A nanobody against ribonuclease P protein

The nanobody covers a surface formed by strands, a polar loop and parts of helices on the ribonuclease P protein component of an Acidimicrobiaceae bacterium. All structures and binding effects described here are computed, not measured.

Target sequence: MPSSKRSSPFVSLIKSLVKRKDFLVLQRDGQRVRRGPIQVQFLSSIKSEDVNSVFVGYAISRNVGSAVFRNKIRRQLREIMSQIYKSDADFPKGNYLVRVFPNIKKKSFLEMNTAVNEVINELKKNGI

Starting nanobody: QVQLVESGGGLVQAGGSLRLSCAASGITFTRYYMGWYRQAPGKERELVAGILSRSRYTYYADSVKGRFTISRDNAKNTVYLQMNSLKPEDTAVYYCAARHYFNSNKEYWGQGTQVTVSS

Predicted complex (target, then binder):
């Protein structure tokens, strides 16, 4: 049974990455990890006030599908990221650009969840 | 072991200029954000300027924009802060800091250098 409690008494939520500059920096300098049709680009935050926060932005191009489909994928990925974050105190803190490729159409929710977990696990190797 | 060593602080009259330097050792310099923070007496420490491994991506606090310029020389493992048009409000201890691009827990600080701007 998954626990909703973290080891810290202070609960944080994933924040949205909204500024265009932050997307551009991630695209250029972020650590790139891809599993199947899901790619993440990751950087830690430059500001001390943000070092314990997770910011996520989603880049789902028009060639992935209709607007309705892209919104569905965005919602599913947001949920997957949130659940991993809530269950994993070692979730890497920083800024994430989540990019999706067209082959996502062939993937179940479970397959997407597995891919995202593998991405997060690869990023955790930086902590060693 | 990691060391960040600041230099270039001192006393200067308002309107003057100073250039701070911070030499880094014991890290892979190009894998770190380099930044300058300052702390005035009774104030919280604040990020003044920050720079990625390449000089094209910089951050400046609004209070110093247009007056301060951060730069880095990756060959010398050194980050600089050129401070122009100094004001008494810029008086603080200035700290060099490094934070790893991919692990926010890898963070290092220098000892600080005093900057005093007299009116």
């Amino acid at each position: 049974m998954p626990s909703s409690k973290r080891s810290s008494p202070f609960v944080s939520l994933i924040k949205s990455l909204v500024k265009r500059k932050d997307f551009l920096v991630l695209q250029r300098d972020g650590q790139r990890v891809r599993r199947g049709p899901i790619q993440v680009q990751f950087l830690s935050s430059i500001k001390s006030e943000d070092v314990n926060s997770v910011f996520v932005g989603y880049a789902i191009s028009r060639n992935v599908g209709s607007a309705v489909f892209r919104n569905k994928i965005r919602r599913q990925l947001r949920e997957i990221m949130s659940q991993i974050y809530k269950s994993d105190a070692d979730f890497p803190k920083g800024n994430y650009l989540v990019r999706v490729f067209p082959n996502i159409k062939k993937k179940s929710f479970l397959e997407m969840n597995t891919a995202v977990n593998e991405v997060i696990n690869e990023l955790k190797k930086n902590g060693i | 072991q990691v060391q960040l060593v600041e230099s270039g602080g001192g006393l200067v009259q308002a309107g003057g200029s100073l250039r701070l330097s911070c030499a880094a050792s014991g890290i892979t310099f190009t894998r770190y954000y380099m930044g300058w923070y300052r702390q005035a007496p009774g104030k919280e420490r604040e990020l003044v300027a920050g720079i990625l491994s390449r000089s094209r991506y910089t951050y400046y606090a609004d209070s110093v924009k247009g007056r301060f310029t951060i730069s880095r020389d990756n060959a010398k493992n050194t980050v600089y802060l050129q401070m122009n048009s100094l004001k008494p409000e810029d008086t603080a201890v200035y700290y060099c800091a490094a934070r790893h691009y991919f692990n926010s827990n890898k963070e290092y600080w220098g000892q600080g250098t005093q900057v005093t701007v007299s009116s």

Numbering is sequential along each chain and follows no antibody scheme. Each mutant is built on and compared with the baseline, the best design so far. Mutations are always in the binder and are carried forward only where stated.

Tyr33 to Asn in CDR1 is paired with Tyr101 to Phe in CDR3. Both tyrosines hydrogen-bond to target Ser44, with Tyr33 lying along target Ser44 through Ile46 and Tyr101 against target Leu43. The mutant ranks worse. It docks differently, and neither new residue holds a steady contact. This pairing cannot show which mutation is responsible.

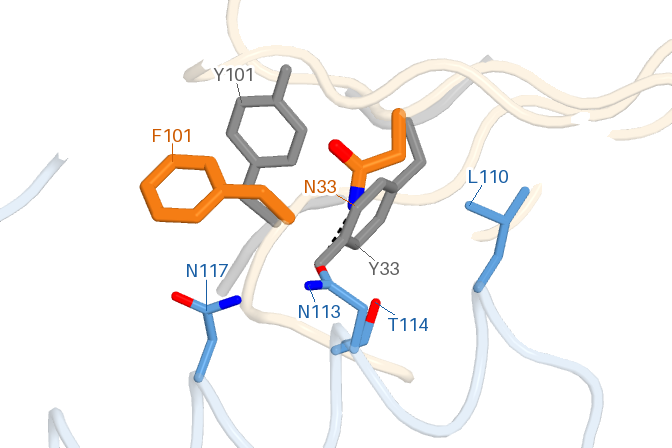
Tyr33 to Asn and Tyr101 to Phe, with the old binder laid onto the new pose, old side chains gray, new ones orange, and target Leu110, Asn113, Thr114 and Asn117 blue. Dashes in these pictures mark polar contacts in a single prediction; the discussion ignores those that don't recur across predictions.

Arg99 to Tyr replaces a CDR3 residue that hydrogen-bonds to target Ser48 and the backbone of Ser45 and Ile46, and rests against target Val51. The mutant scores far below the baseline, and no reliable complex emerges. Tyrosine probably cannot match arginine's reach and spread of hydrogen-bond donors.

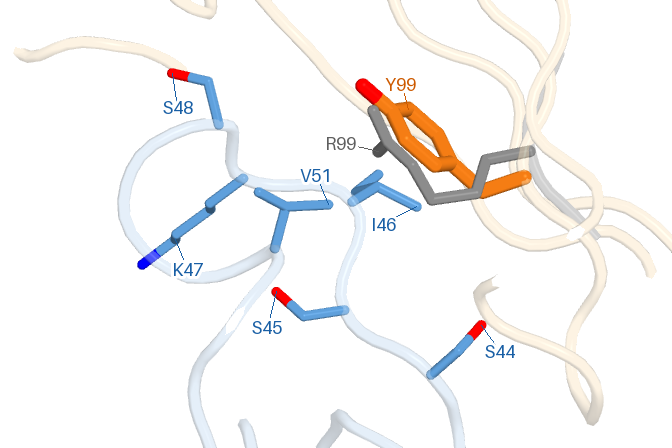
Arg99 to Tyr beside target Ser44 through Ser48 and Val51.

Leu52 to Ile alters a CDR2 residue that grazes target Val25 and Asp29. The ranking is essentially unchanged. Isoleucine makes the same faint contacts, which may be why the swap matters little.

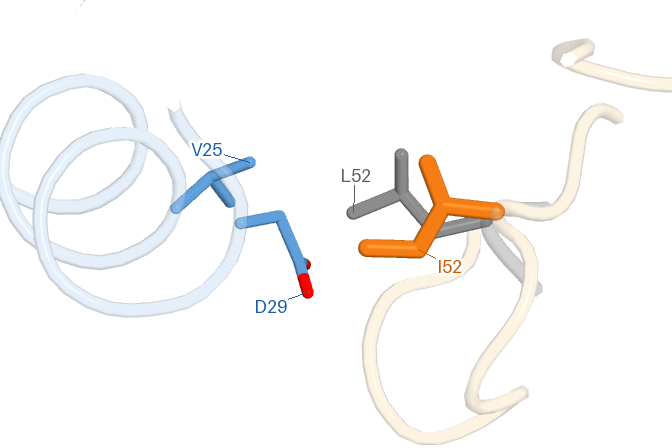
Leu52 to Ile near target Val25 and Asp29.

Ser104 to Met replaces a CDR3 residue that hydrogen-bonds to the backbone of target Val51. This is predicted to impair binding severely, leaving the nanobody's placement uncertain. A long, nonpolar side chain may fit poorly here.

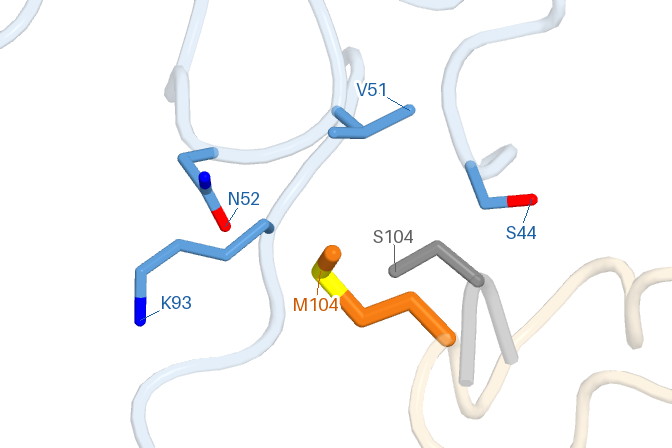
Ser104 to Met near target Ser44, Val51, Asn52 and Lys93.

Arg99 to Ser shortens the side chain that bonds to target Ser45, Ile46 and Ser48. The mutant comes out far behind in the prediction, with no dependable binding mode. Serine is polar but probably too short to reach the loop.

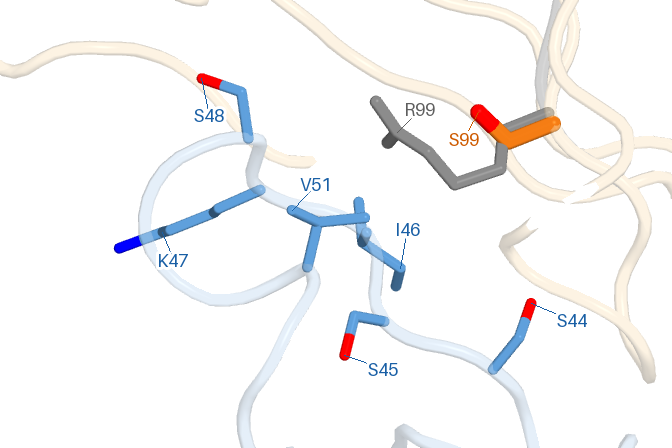
Arg99 to Ser beside target Ser44 through Ser48 and Val51.

His100 to Leu changes a CDR3 residue whose backbone hydrogen-bonds to target Ser44. It ranks far worse and yields no convincing complex. Leucine has the same backbone groups, so that contact does not explain the loss.

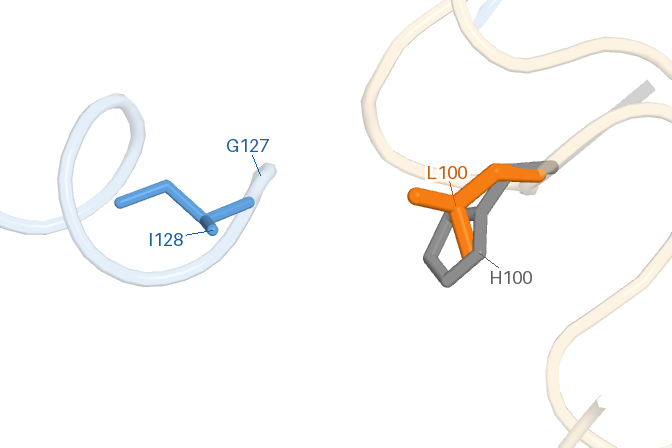
His100 to Leu near target Gly127 and Ile128.

Arg99 to Ile puts a branched hydrocarbon in place of the donor to target Ser45, Ile46 and Ser48. The mutant underperforms in silico. Ile99 leans on target Ile46, but the arginine's hydrogen bonds are gone, as is the one from binder Tyr37 to target Ser48. Nonpolar contact seems only a partial substitute.

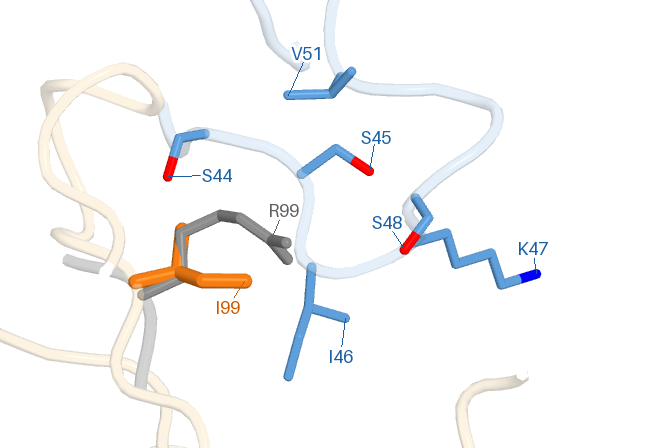
Arg99 to Ile beside target Ser44 through Ser48 and Val51.

Ser104 to His puts a polar ring where serine bonds to the backbone of target Val51. It scores about level with the baseline. His104 lies against target Val51 and Lys93, perhaps offsetting the lost bond. Neither size nor loss of that bond alone therefore explains the methionine result.

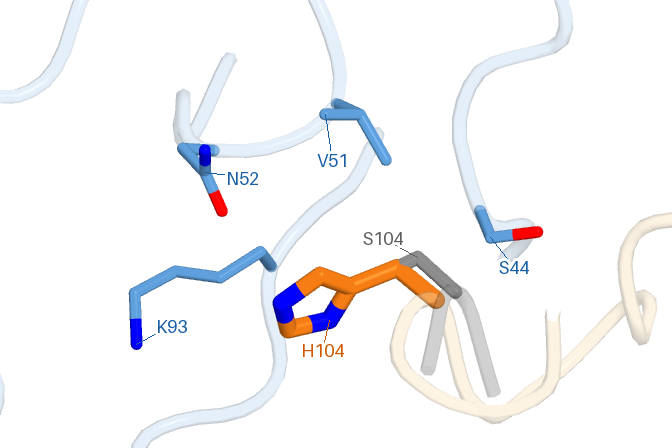
Ser104 to His near target Ser44, Val51, Asn52 and Lys93.

Tyr33 to Asn, now alone, removes the ring that covers target Ser44 through Ile46 and bonds to the Ser44 backbone. The mutant ranks far worse and cannot be placed reliably. Asparagine likely lacks the reach and packing surface of a ring.

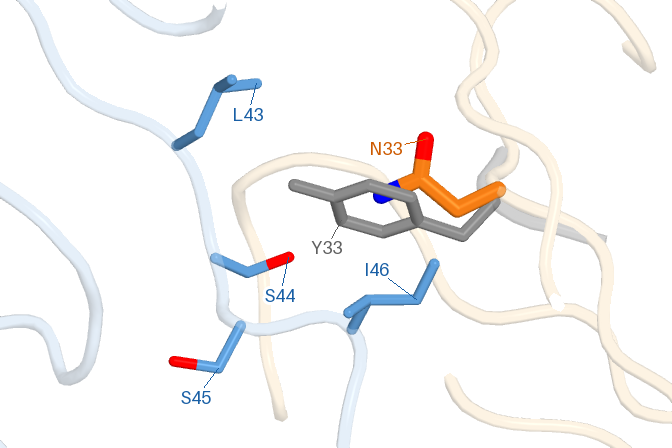
Tyr33 to Asn, laid onto the earlier design's pose, beside target Leu43 through Ile46.

Phe102 to Ile changes a CDR3 residue resting on target Gln31, Leu43 and Asn126. The mutant outperforms the baseline in silico and replaces it. Ile102 meets target Gln31, Phe42, Asn126 and Gly127, while binder Asn103 moves its hydrogen bond from the backbone of target Asn126 to that of Gly127. That shift also occurs in mutants that gain nothing, so a better fit of the smaller, branched side chain is the likelier cause.

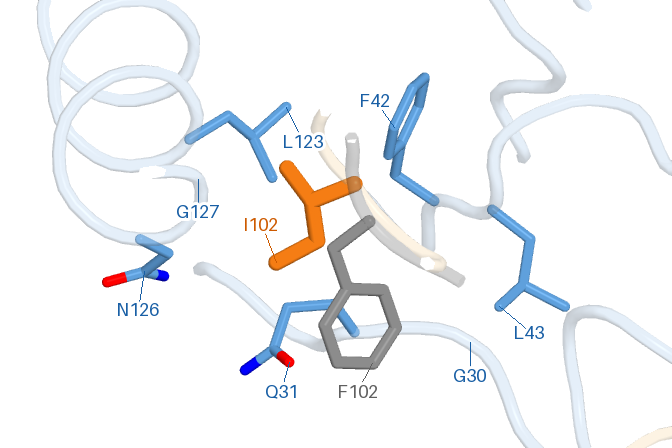
Phe102 to Ile among target Gln31, Phe42, Leu43, Asn126 and Gly127.

Ser104 to Pro replaces a serine that now only brushes target Ser44, Val51 and Lys93. The mutant scores below the baseline. Proline does contact target Ser44, but its rigid ring and missing amide hydrogen may disturb CDR3.

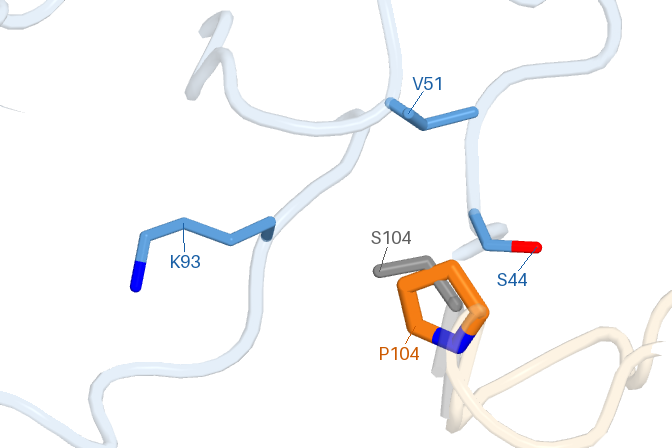
Ser104 to Pro near target Ser44, Val51 and Lys93.

Tyr57 to Asp in CDR2 and Tyr101 to Thr remove rings that sit on target Val25 and Leu43, respectively. The prediction hardly moves. Asp57 forms a salt bridge with target Arg28, and Thr101 keeps the backbone hydrogen bonds to target Ser44. Polar gains may balance lost packing, though neither mutation is tested alone.

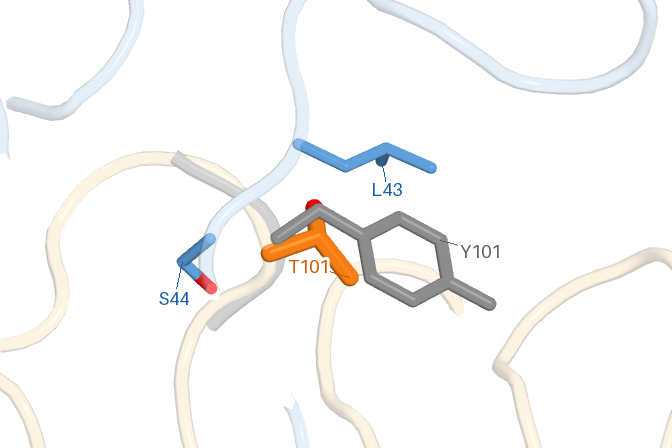
Tyr101 to Thr beside target Leu43 and Ser44.

Tyr33 to His puts a smaller ring at the position covering target Ser44 through Ile46. It is predicted to improve binding and joins the baseline. His33 keeps the bond to the target's Ser44 backbone and the contact with Ile46, and adds a bond to that serine's side chain. Imidazole can both donate and accept hydrogen bonds while offering a flat face, which likely suits this loop.

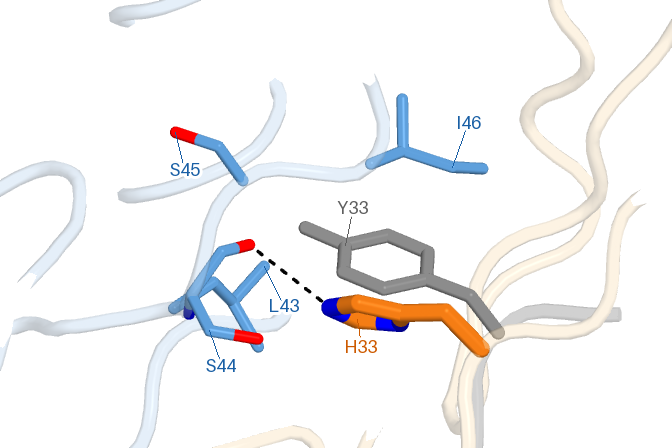
Tyr33 to His beside target Leu43 through Ile46.

Ile51 to Val trims a CDR2 residue that scarcely reaches target Ile46. The mutant ranks about the same. Valine is just as marginal to the interface, so the missing carbon probably costs little.

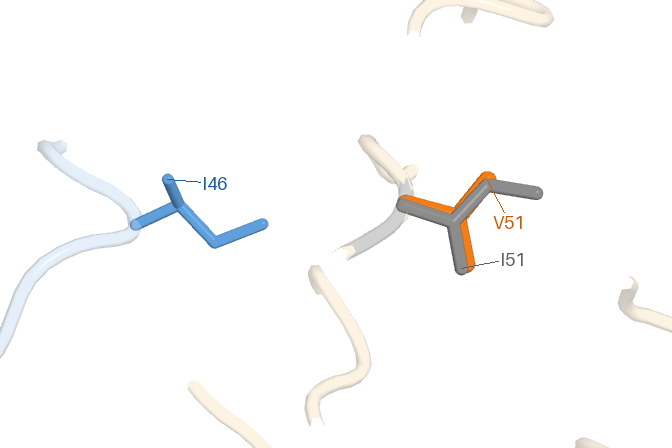
Binder Ile51 to Val near target Ile46.

Ile102 to Phe restores the ring where isoleucine touches target Gln31, Phe42, Asn126 and Gly127. The mutant comes out far behind in the prediction. Phe102 reaches target Pro92 and Leu123, but binder His100 loses contact with target Gly127, and binder Tyr101 loses a hydrogen bond to target Gln31. The bulkier ring may displace its CDR3 neighbours.

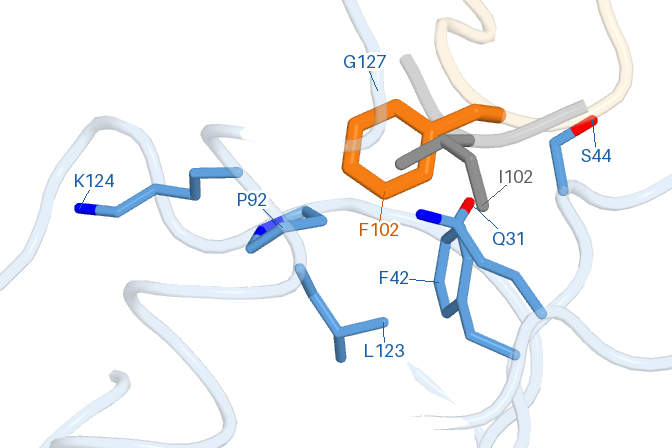
Ile102 to Phe among target Gln31, Phe42, Pro92, Leu123 and Gly127.

Leu52 to Ile comes with Ser55 to Gly in CDR2, where Leu52 now touches target Ile46 and Ser55 hydrogen-bonds to target Asp29. The pair scores above the baseline, and both are kept. Ile52 settles against target Asp29, which Gly55 only skims. These contacts do not readily explain the gain. Glycine may relax the turn, but neither mutation is isolated on this baseline.

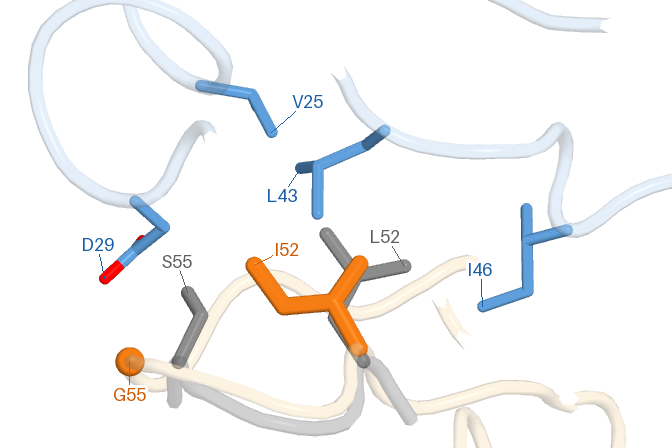
Leu52 to Ile and Ser55 to Gly near target Val25, Asp29, Leu43 and Ile46.

His33 to Tyr and Arg99 to Pro replace, respectively, the hydrogen-bond partners of target Ser44 and of the target backbone at Ser45 and Ile46. The mutant underperforms heavily in silico, with no trustworthy pose. Both mutations run against earlier preferences, so either could contribute.

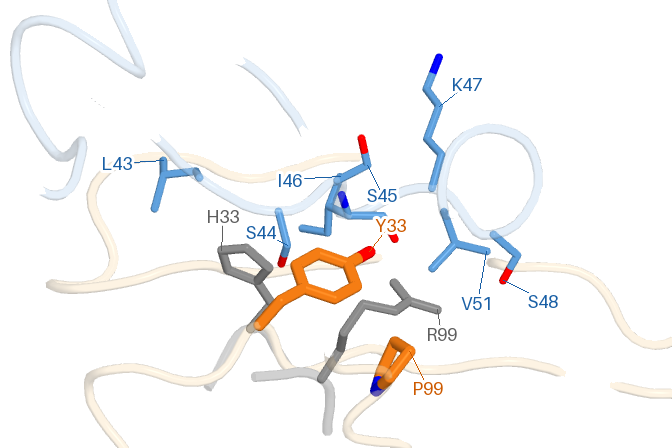
His33 to Tyr and Arg99 to Pro, laid onto the earlier design's pose, beside target Leu43 through Ser48 and Val51.

Thr58 to Glu adds a charge at a CDR2 position that now has no lasting target contact. The result is roughly a tie. Glu58 also stays clear of the target, and a new salt bridge from binder Arg56 to target Asp29 brings no evident benefit.

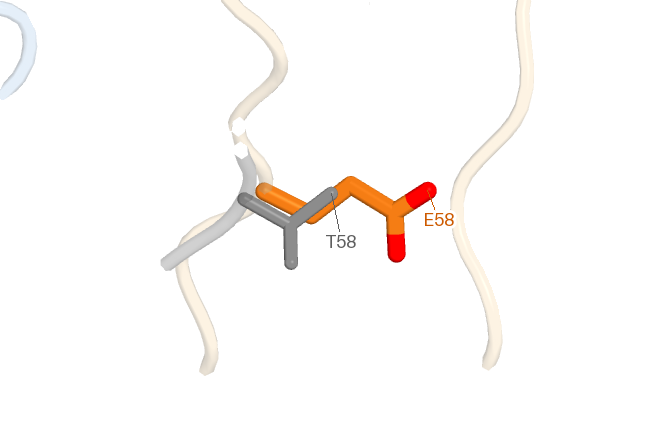
Thr58 to Glu, with no target residue near enough to draw.

The best design carries Tyr33 to His, Leu52 to Ile, Ser55 to Gly and Phe102 to Ile. It ranks far better than the start, and its interface is confidently predicted.

Final nanobody: QVQLVESGGGLVQAGGSLRLSCAASGITFTRYHMGWYRQAPGKERELVAGIISRGRYTYYADSVKGRFTISRDNAKNTVYLQMNSLKPEDTAVYYCAARHYINSNKEYWGQGTQVTVSS

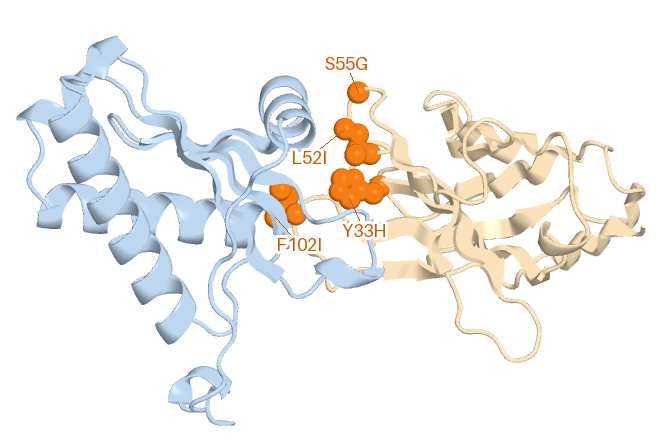
The whole final complex, with the target pale blue, the binder pale orange and side chains that differ from the start as orange spheres.

The predictions favor a binder that hydrogen-bonds along the target loop from Ser44 to Ser48. Binder Arg99 supplies a long donor to the loop backbone, His33 offers a compact polar ring to target Ser44, and the backbone of binder positions 100 and 101 holds the same serine. At binder position 102, branched isoleucine is preferred to phenylalanine against target Phe42 and the C-terminal helix. In CDR2, Ile52 and Gly55 are favored as a pair.

The predictions disfavor replacing binder Arg99, or placing asparagine at binder position 33, leucine at 100, or methionine or proline at 104, where serine and histidine are tolerated. Mutants that gain a salt bridge to target Arg28 or Asp29 show no net predicted advantage.